# Side-chain swaps in a nanobody against a nuclease domain

The target is the Phage-Barnase-EndoU-ColicinE5/D-RelE like nuclease 3 domain-containing protein.

Target sequence: MLMRPKRIISHEFESIFNGNIILDYDIEQKLNNKHKVYKEDLLDVISDPYLIVMRATQKSPINTSRITSSGIVYEILCESESNRVMFVVGRLFKDGNLFIITAYWANNSLAAFYYQESEALRNE

Starting nanobody, numbered sequentially: EVQLAESGGGLVEPGGSLRLSCAASGRISDIVTMGWGRQAPGKQRELVATILGEVLIYYVDSVKGRFTISRDNAKNTVYLQMNSLKPEDTAVYYCNAFTLDDDGDKQDSWGQGTQVTVSS

Structure prediction before any mutation:
């Protein structure tokens, strides 16, 4: 397999993430009630082999209010088995666990980014 | 909350060029994506071009190689350079911003739209 072309994928995320998510009760209630995102949806989409992972920028209010010295915030585009795209924001700790900050079903522009970036990976 | 102001539409001949501008104001640090959609008469609005963060850019296939999206961070302004315009590009063009607030609540914001007409 040839080395993949450069992508907007964080290599540090791939080397650290252990596959486990942390979902606090208060965050889970907000996601269920406001975003209609459930724990099983998160477990589904995070298993997507074609995750599109970007470090969160300092300019985003959610990133600045959530960034601490102990972990790095990532923005993740991922697809469910039912072909719905999700935008997930999480803090990756050094132990490999991903703390879920927020998540929501992608709008058309985020979905378009997911398919653009993942399409090349799927054809390799 | 984010406010979007478009300008730059007009009437142009096939093969001509136009440059659209969209200035963002308000809680601009909430912005995740900025971009452009368009709606032709009798059709649904479609995504044309968008920027995610600082580097990731998307174009719909019908405009690739002809349209260029760019951003001026100092002015909080996104541009759409439209070259080699075709009658099929005739539409109202809308600026779009997708935002997240401190609570993680999302909002899609749309401008008022600017008419682009490509006519021989």
């Amino acid at each position: 397999m040839l080395m993949r072309p450069k992508r907007i994928i964080s290599h540090e995320f791939e080397s650290i993430f252990n596959g486990n998510i942390i979902l606090d009760y208060d965050i889970e209630q907000k996601l269920n009630n406001k975003h209609k995102v459930y724990k099983e949806d998160l477990l589904d989409v995070i298993s997507d082999p074609y995750l599109i992972v970007m470090r969160a920028t300092q300019k985003s209010p959610i990133n600045t209010s959530r960034i601490t010295s102990s972990g790095i915030v990532y923005e993740i585009l991922c697809e469910s088995e039912s072909n719905r795209v999700m935008f997930v924001v999480g803090r990756l700790f050094k132990d490999g666990n991903l703390f879920i900050i927020t998540a929501y079903w992608a709008n058309n522009s985020l979905a378009a980014f997911y398919y653009q970036e993942s399409e090349a990976l799927r054809n390799e | 909350e984010v406010q979007l102001a478009e300008s730059g539409g007009g009437l142009v001949e096939p093969g001509g060029s136009l440059r659209l501008s969209c200035a963002a104001s308000g809680r601009i640090s909430d912005i995740v994506t900025m971009g452009w959609g368009r709606q032709a008469p009798g059709k649904q609005r479609e995504l044309v071009a968008t920027i995610l963060g600082e580097v990731l850019i998307y174009y719909v296939d019908s405009v690739k190689g002809r349209f260029t999206i760019s951003r001026d961070n100092a002015k909080n302004t996104v541009y759409l350079q439209m070259n080699s315009l075709k009658p099929e590009d005739t539409a109202v063009y809308y600026c779009n911003a997708f935002t997240l607030d401190d609570d993680g609540d999302k909002q899609d914001s749309w401008g008022q739209g600017t008419q682009v007409t490509v006519s021989s």

Every structure and change in binding described here is a computer prediction, not a measurement.

## S to F at position 29, D to E at position 105

The binder's S29, in CDR1, only grazes target K59 and S60. In CDR3, D105 forms salt bridges with target K30 and K34.

The variant ranks far better and becomes the template, the design that further swaps build on. The binder shifts, and F29 settles against target A56, Q58, S60, P61, I62 and V73, while E105 keeps only the K30 bridge. The ring's extra buried surface is a plausible cause, though neither swap is tested alone.

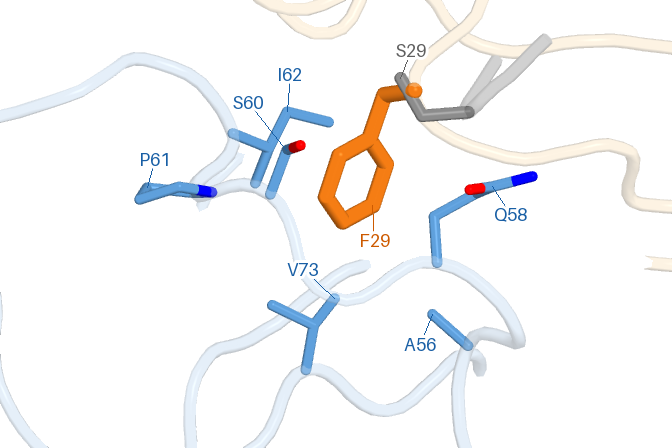
S to F at position 29 near target A56, S60, P61 and I62, with the old side chain gray, the new one orange and target residues blue. Each close-up shows one of several predicted models, with close polar atoms joined by dashes; the text counts only contacts that most of the models share.

## L to E at position 100

In the template, CDR3's L100 rests against target E75, F87 and V89.

This swap is a predicted loss and is dropped. E100 finds no stable partner, the binder moves, and F29 loses part of its patch. In this pose, a carboxylate probably fits poorly beside greasy side chains and another acid.

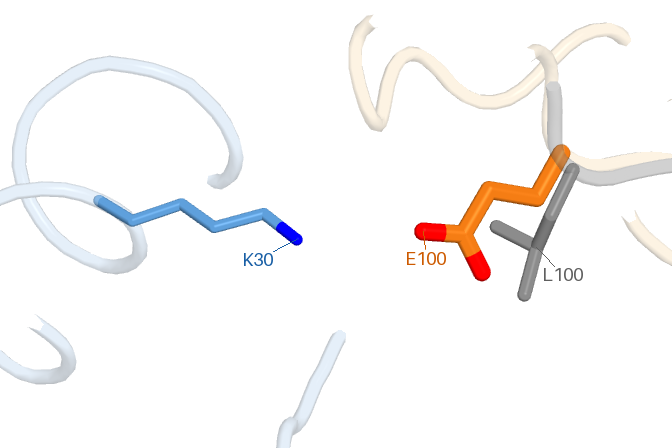
L to E at position 100, shown with target K30.

## G to L at position 104

The binder's G104 hydrogen-bonds through its backbone to target Y104.

Leucine scores above glycine and joins the template. It lies against target I101, likely adding hydrophobic contact where there was no side chain.

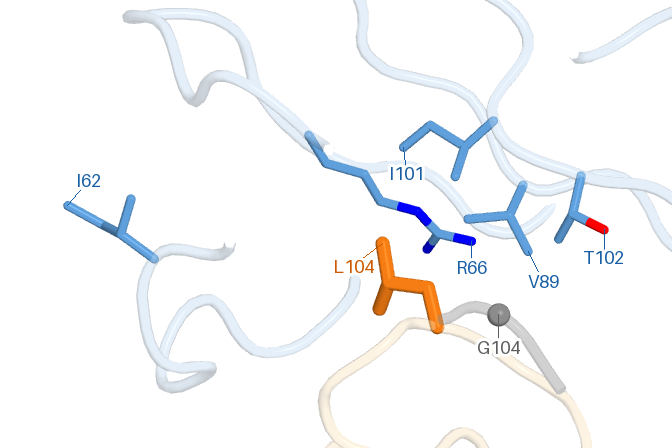
G to L at position 104, with target V89, I101 and T102.

## D to N at position 30, E to A at position 105

Binder D30 sits near the like charge of target E75. E105 bridges to target K30 and hydrogen-bonds to Y104.

The ranking is essentially unchanged, so the template stays. In a shifted pose, N30 touches target P61 and A105 has no lasting contact. Relieving one repulsion may offset losing a salt bridge.

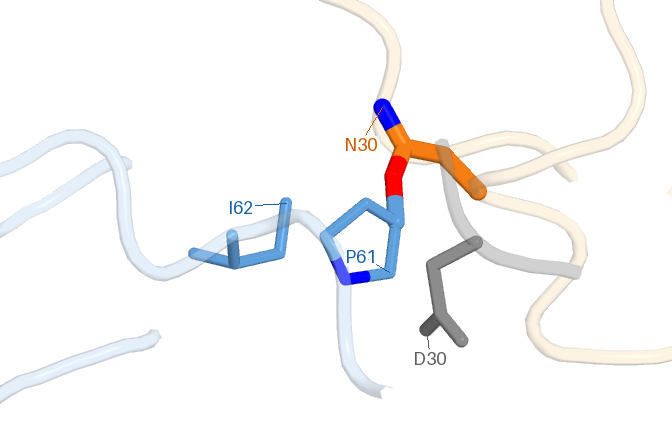
D to N at position 30, beside target P61 and I62.

## L to E at position 100, alongside L104

Binder L100 still lies against target E75, F87 and V89, now in a template carrying L104.

The result is a large predicted loss. E100 just brushes target Y104, and binder F98 leaves F87 as the pose moves. Again, the acid seems unable to replace leucine's packing at this patch.

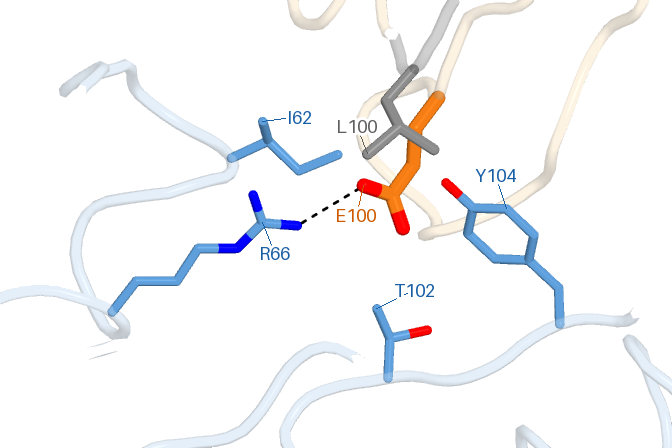
L to E at position 100, with target R66, T102 and Y104.

## I to T at position 28, F to L at 29, I to W at 51, I to M at 57

In CDR1, I28 skims target K59, and F29 covers A56, K59 and S60. In CDR2, I51 skims target F113, and I57's backbone hydrogen-bonds to Q116.

Together these score far below the template. T28 makes no steady contact and L29 retains only K59, while W51 and M57 behave like their predecessors. Weaker CDR1 packing may contribute, as may L100 leaving its patch.

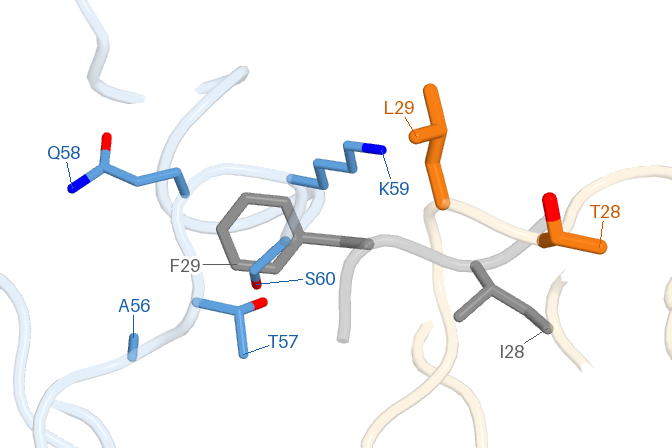
F to L at position 29 and I to T at position 28, along target A56 to S60.

## F to W at position 29, D to L at 30, L to I at 100

Binder F29 contacts target A56, K59 and S60, D30 is near E75, and L100 meets E75, F87 and V89.

This variant ranks far worse. The binder shifts, leaving W29 with only K59, L30 with no stable partner, and I100 against F87 and Y104. Both a smaller and a larger residue at 29 have now lost contacts, suggesting that shape matters, although other swaps accompanied each.

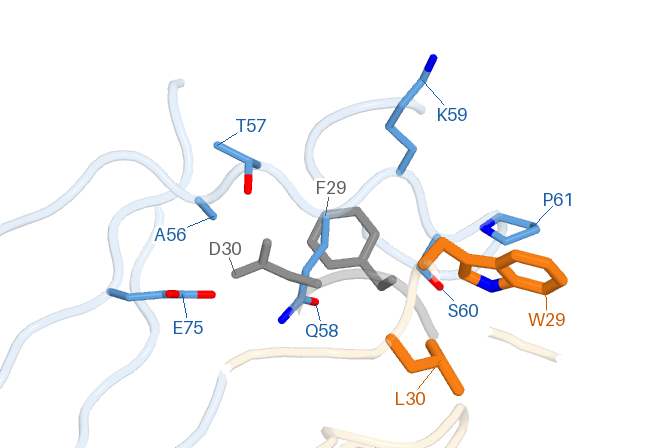
F to W at position 29 and D to L at position 30, with target A56 to P61 and E75.

## I to F at position 28, L to A at 104, E to L at 105

Binder I28 is at the edge of target K59, L104 lies on I101, and E105 bonds with K30 and Y104.

A predicted loss follows. F28 holds no contact, A104 touches T102 and bonds to Y104 through its backbone, and L105 only skims K30 and Y104. Giving up both leucine's bulk at 104 and the salt bridge could explain it.

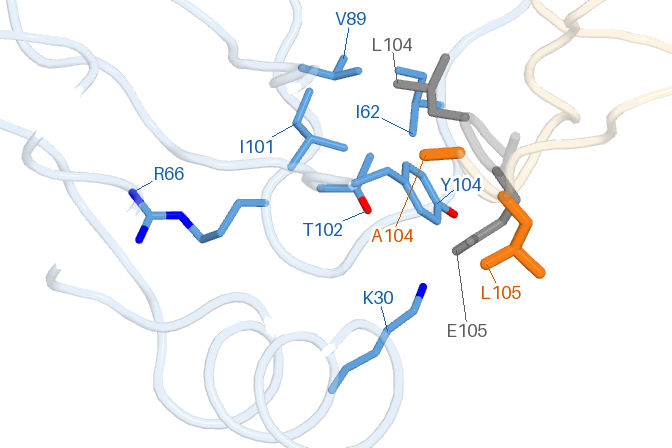
L to A at position 104 and E to L at position 105, with target K30, I101, T102 and Y104.

## I to F at position 57, Y to F at 58, D to S at 108

The backbone of binder I57 bonds to target Q116, Y58 leans on A112 and F113, and D108 hydrogen-bonds to N107.

The trio scores far below the template. F57 preserves the backbone bond, but F58 touches only F113 and S108 lets go of N107. Binder T33 also loses L110 and F113, so the grip on this helix probably loosens.

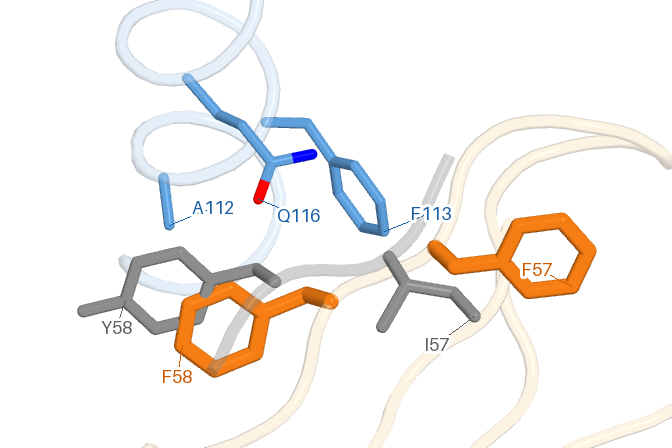
Y to F at position 58 and I to F at position 57, beside target A112, F113 and Q116.

## I to L at position 51, E to D at 105, K to P at 106

Binder I51 grazes target F113, and E105 bonds with K30 and Y104. K106 rests on target Y104, with a backbone hydrogen bond to it.

This combination ranks better and is the new template. L51 remains marginal, but D105 bridges both K30 and K34 and hydrogen-bonds to H35, while P106 sits against H35 and Y104. Proline may stiffen the loop and present the shorter acid to the lysines. The pose shifts too, taking L100 away from E75.

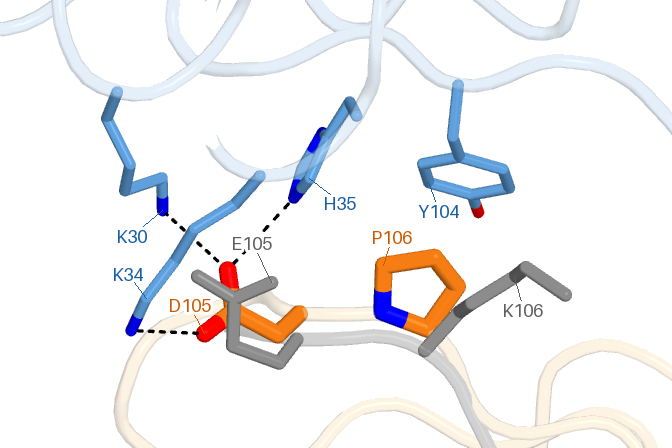
E to D at position 105 and K to P at position 106, with target K30, K34, H35 and Y104.

## T to F at position 50, L to I at 51, V to E at 55, L to E at 100

Binder T50 touches target F113, L51 brushes it, and V55 meets M54. L100 now rests on target Y104.

The set brings a predicted gain, and all its swaps are kept. F50 spans S109 and F113, I51 stays peripheral, and E55 touches P5. E100 lies against Y104 and hydrogen-bonds to it.

Glutamate may be tolerated this time because position 100 had already left the E75, F87 and V89 patch. Whether it helps or is carried by another swap, such as F50, is unresolved.

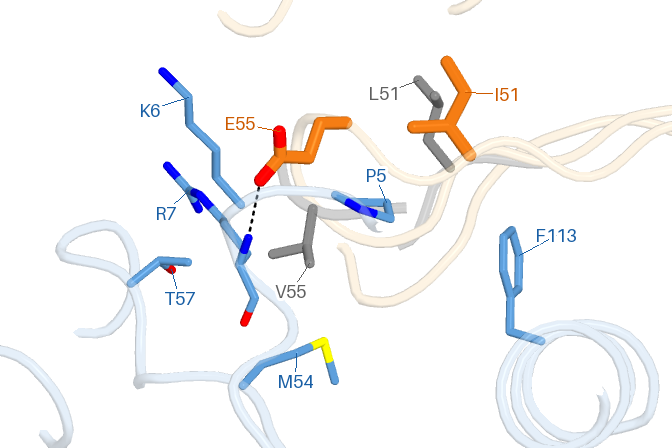
V to E at position 55 and L to I at position 51, with target P5, M54 and F113.

## L to I at position 104

Binder L104 now nestles against target T102 and hydrogen-bonds to it through the backbone.

Despite the similar chemistry, isoleucine ranks far worse. It loses T102 and only grazes K34. Branching next to the backbone probably disfavors a loop shape that leucine allows.

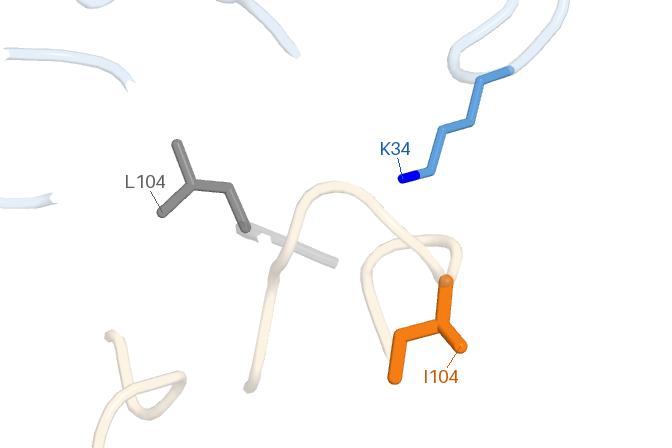
L to I at position 104, near target K34.

## Y to S at position 58, D to Q at 103, D to F at 105, P to T at 106

Binder Y58 covers target A112 and F113, and D103's backbone bonds to K30. D105 engages K30, K34 and H35, and P106 touches H35 and Y104.

The predicted loss is large, and no reliable binding arrangement emerges. There are no new contacts to read, though disturbing CDR2 and CDR3 anchors together is a likely cause.

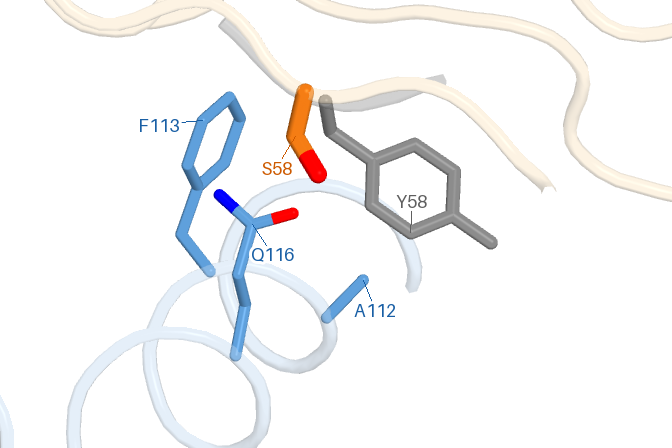
Y to S at position 58, overlaid on the earlier pose with target A112, F113 and Q116.

## P to R at position 106

Binder P106 sits against target H35 and Y104.

Arginine scores below proline. It keeps Y104 but loses H35, and may also relax the loop, supporting a role for proline itself.

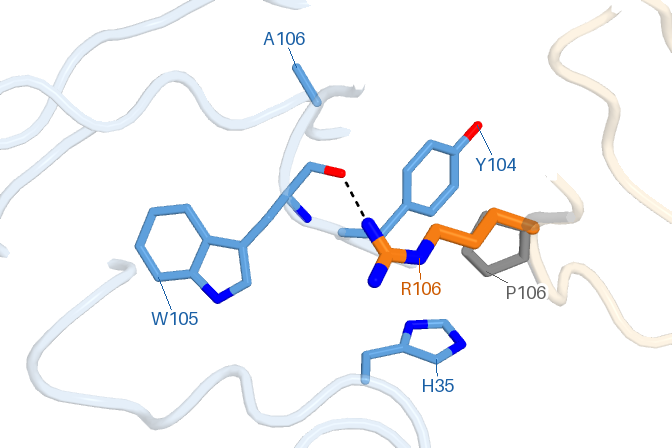
P to R at position 106, with target H35, Y104, W105 and A106.

## I to L at position 57, Y to N at 58, D to L at 105

Binder I57 makes the backbone bond to target Q116, Y58 lies on A112 and F113, and D105 holds K30, K34 and H35.

The variant ranks far worse, and its placement is too uncertain to interpret. Removing the ring at 58 and the charge at 105 together again looks costly, without showing which matters more.

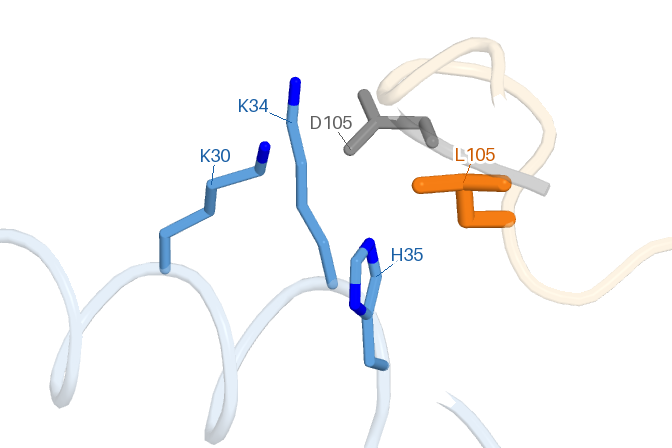
D to L at position 105, overlaid on the earlier pose with target K30, K34 and H35.

## What this target wants

The best design carries F29, F50, E55, E100, L104 and P106 as its changes from the start. It ranks far better than the starting nanobody, with a confidently predicted interface.

Final sequence: EVQLAESGGGLVEPGGSLRLSCAASGRIFDIVTMGWGRQAPGKQRELVAFILGEELIYYVDSVKGRFTISRDNAKNTVYLQMNSLKPEDTAVYYCNAFTEDDDLDPQDSWGQGTQVTVSS

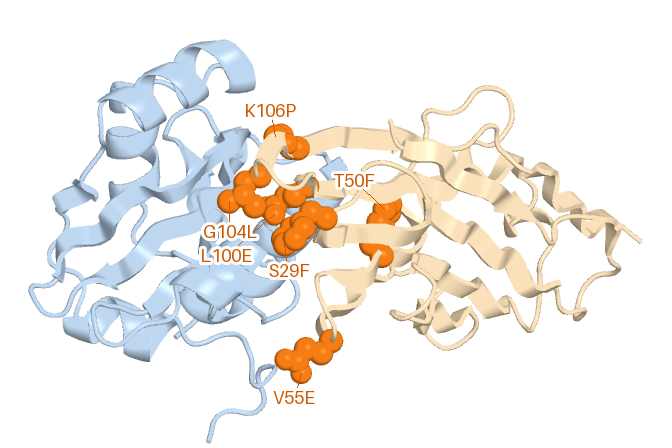
The final complex, with the target pale blue, the binder pale orange and changed side chains as orange spheres.

The predictions favor hydrophobic and aromatic cover for the target helix bearing S109, L110, A112 and F113, supplied by binder F50, L52, L56 and Y58. Position 57 bonds to target Q116 through its backbone, which tolerates several side chains. In CDR1, phenylalanine at 29 suits the target loop from K59 to P61.

In CDR3, they favor leucine at 104 against target T102, aspartate at 105 facing K30, K34 and H35, and proline at 106 against H35 and Y104. Binder F98 packs beside target Y104 and L110, and D108 bonds to N107. Position 100 depends on the pose, with leucine preferred near F87 and V89 and glutamate acceptable once it faces Y104.

The clearest things to avoid are isoleucine at 104, arginine at 106 and an acid at 100 while it faces the greasy patch. Resizing F29 or stripping away Y58 and D105 also looks unfavorable, though that evidence comes only from combined swaps.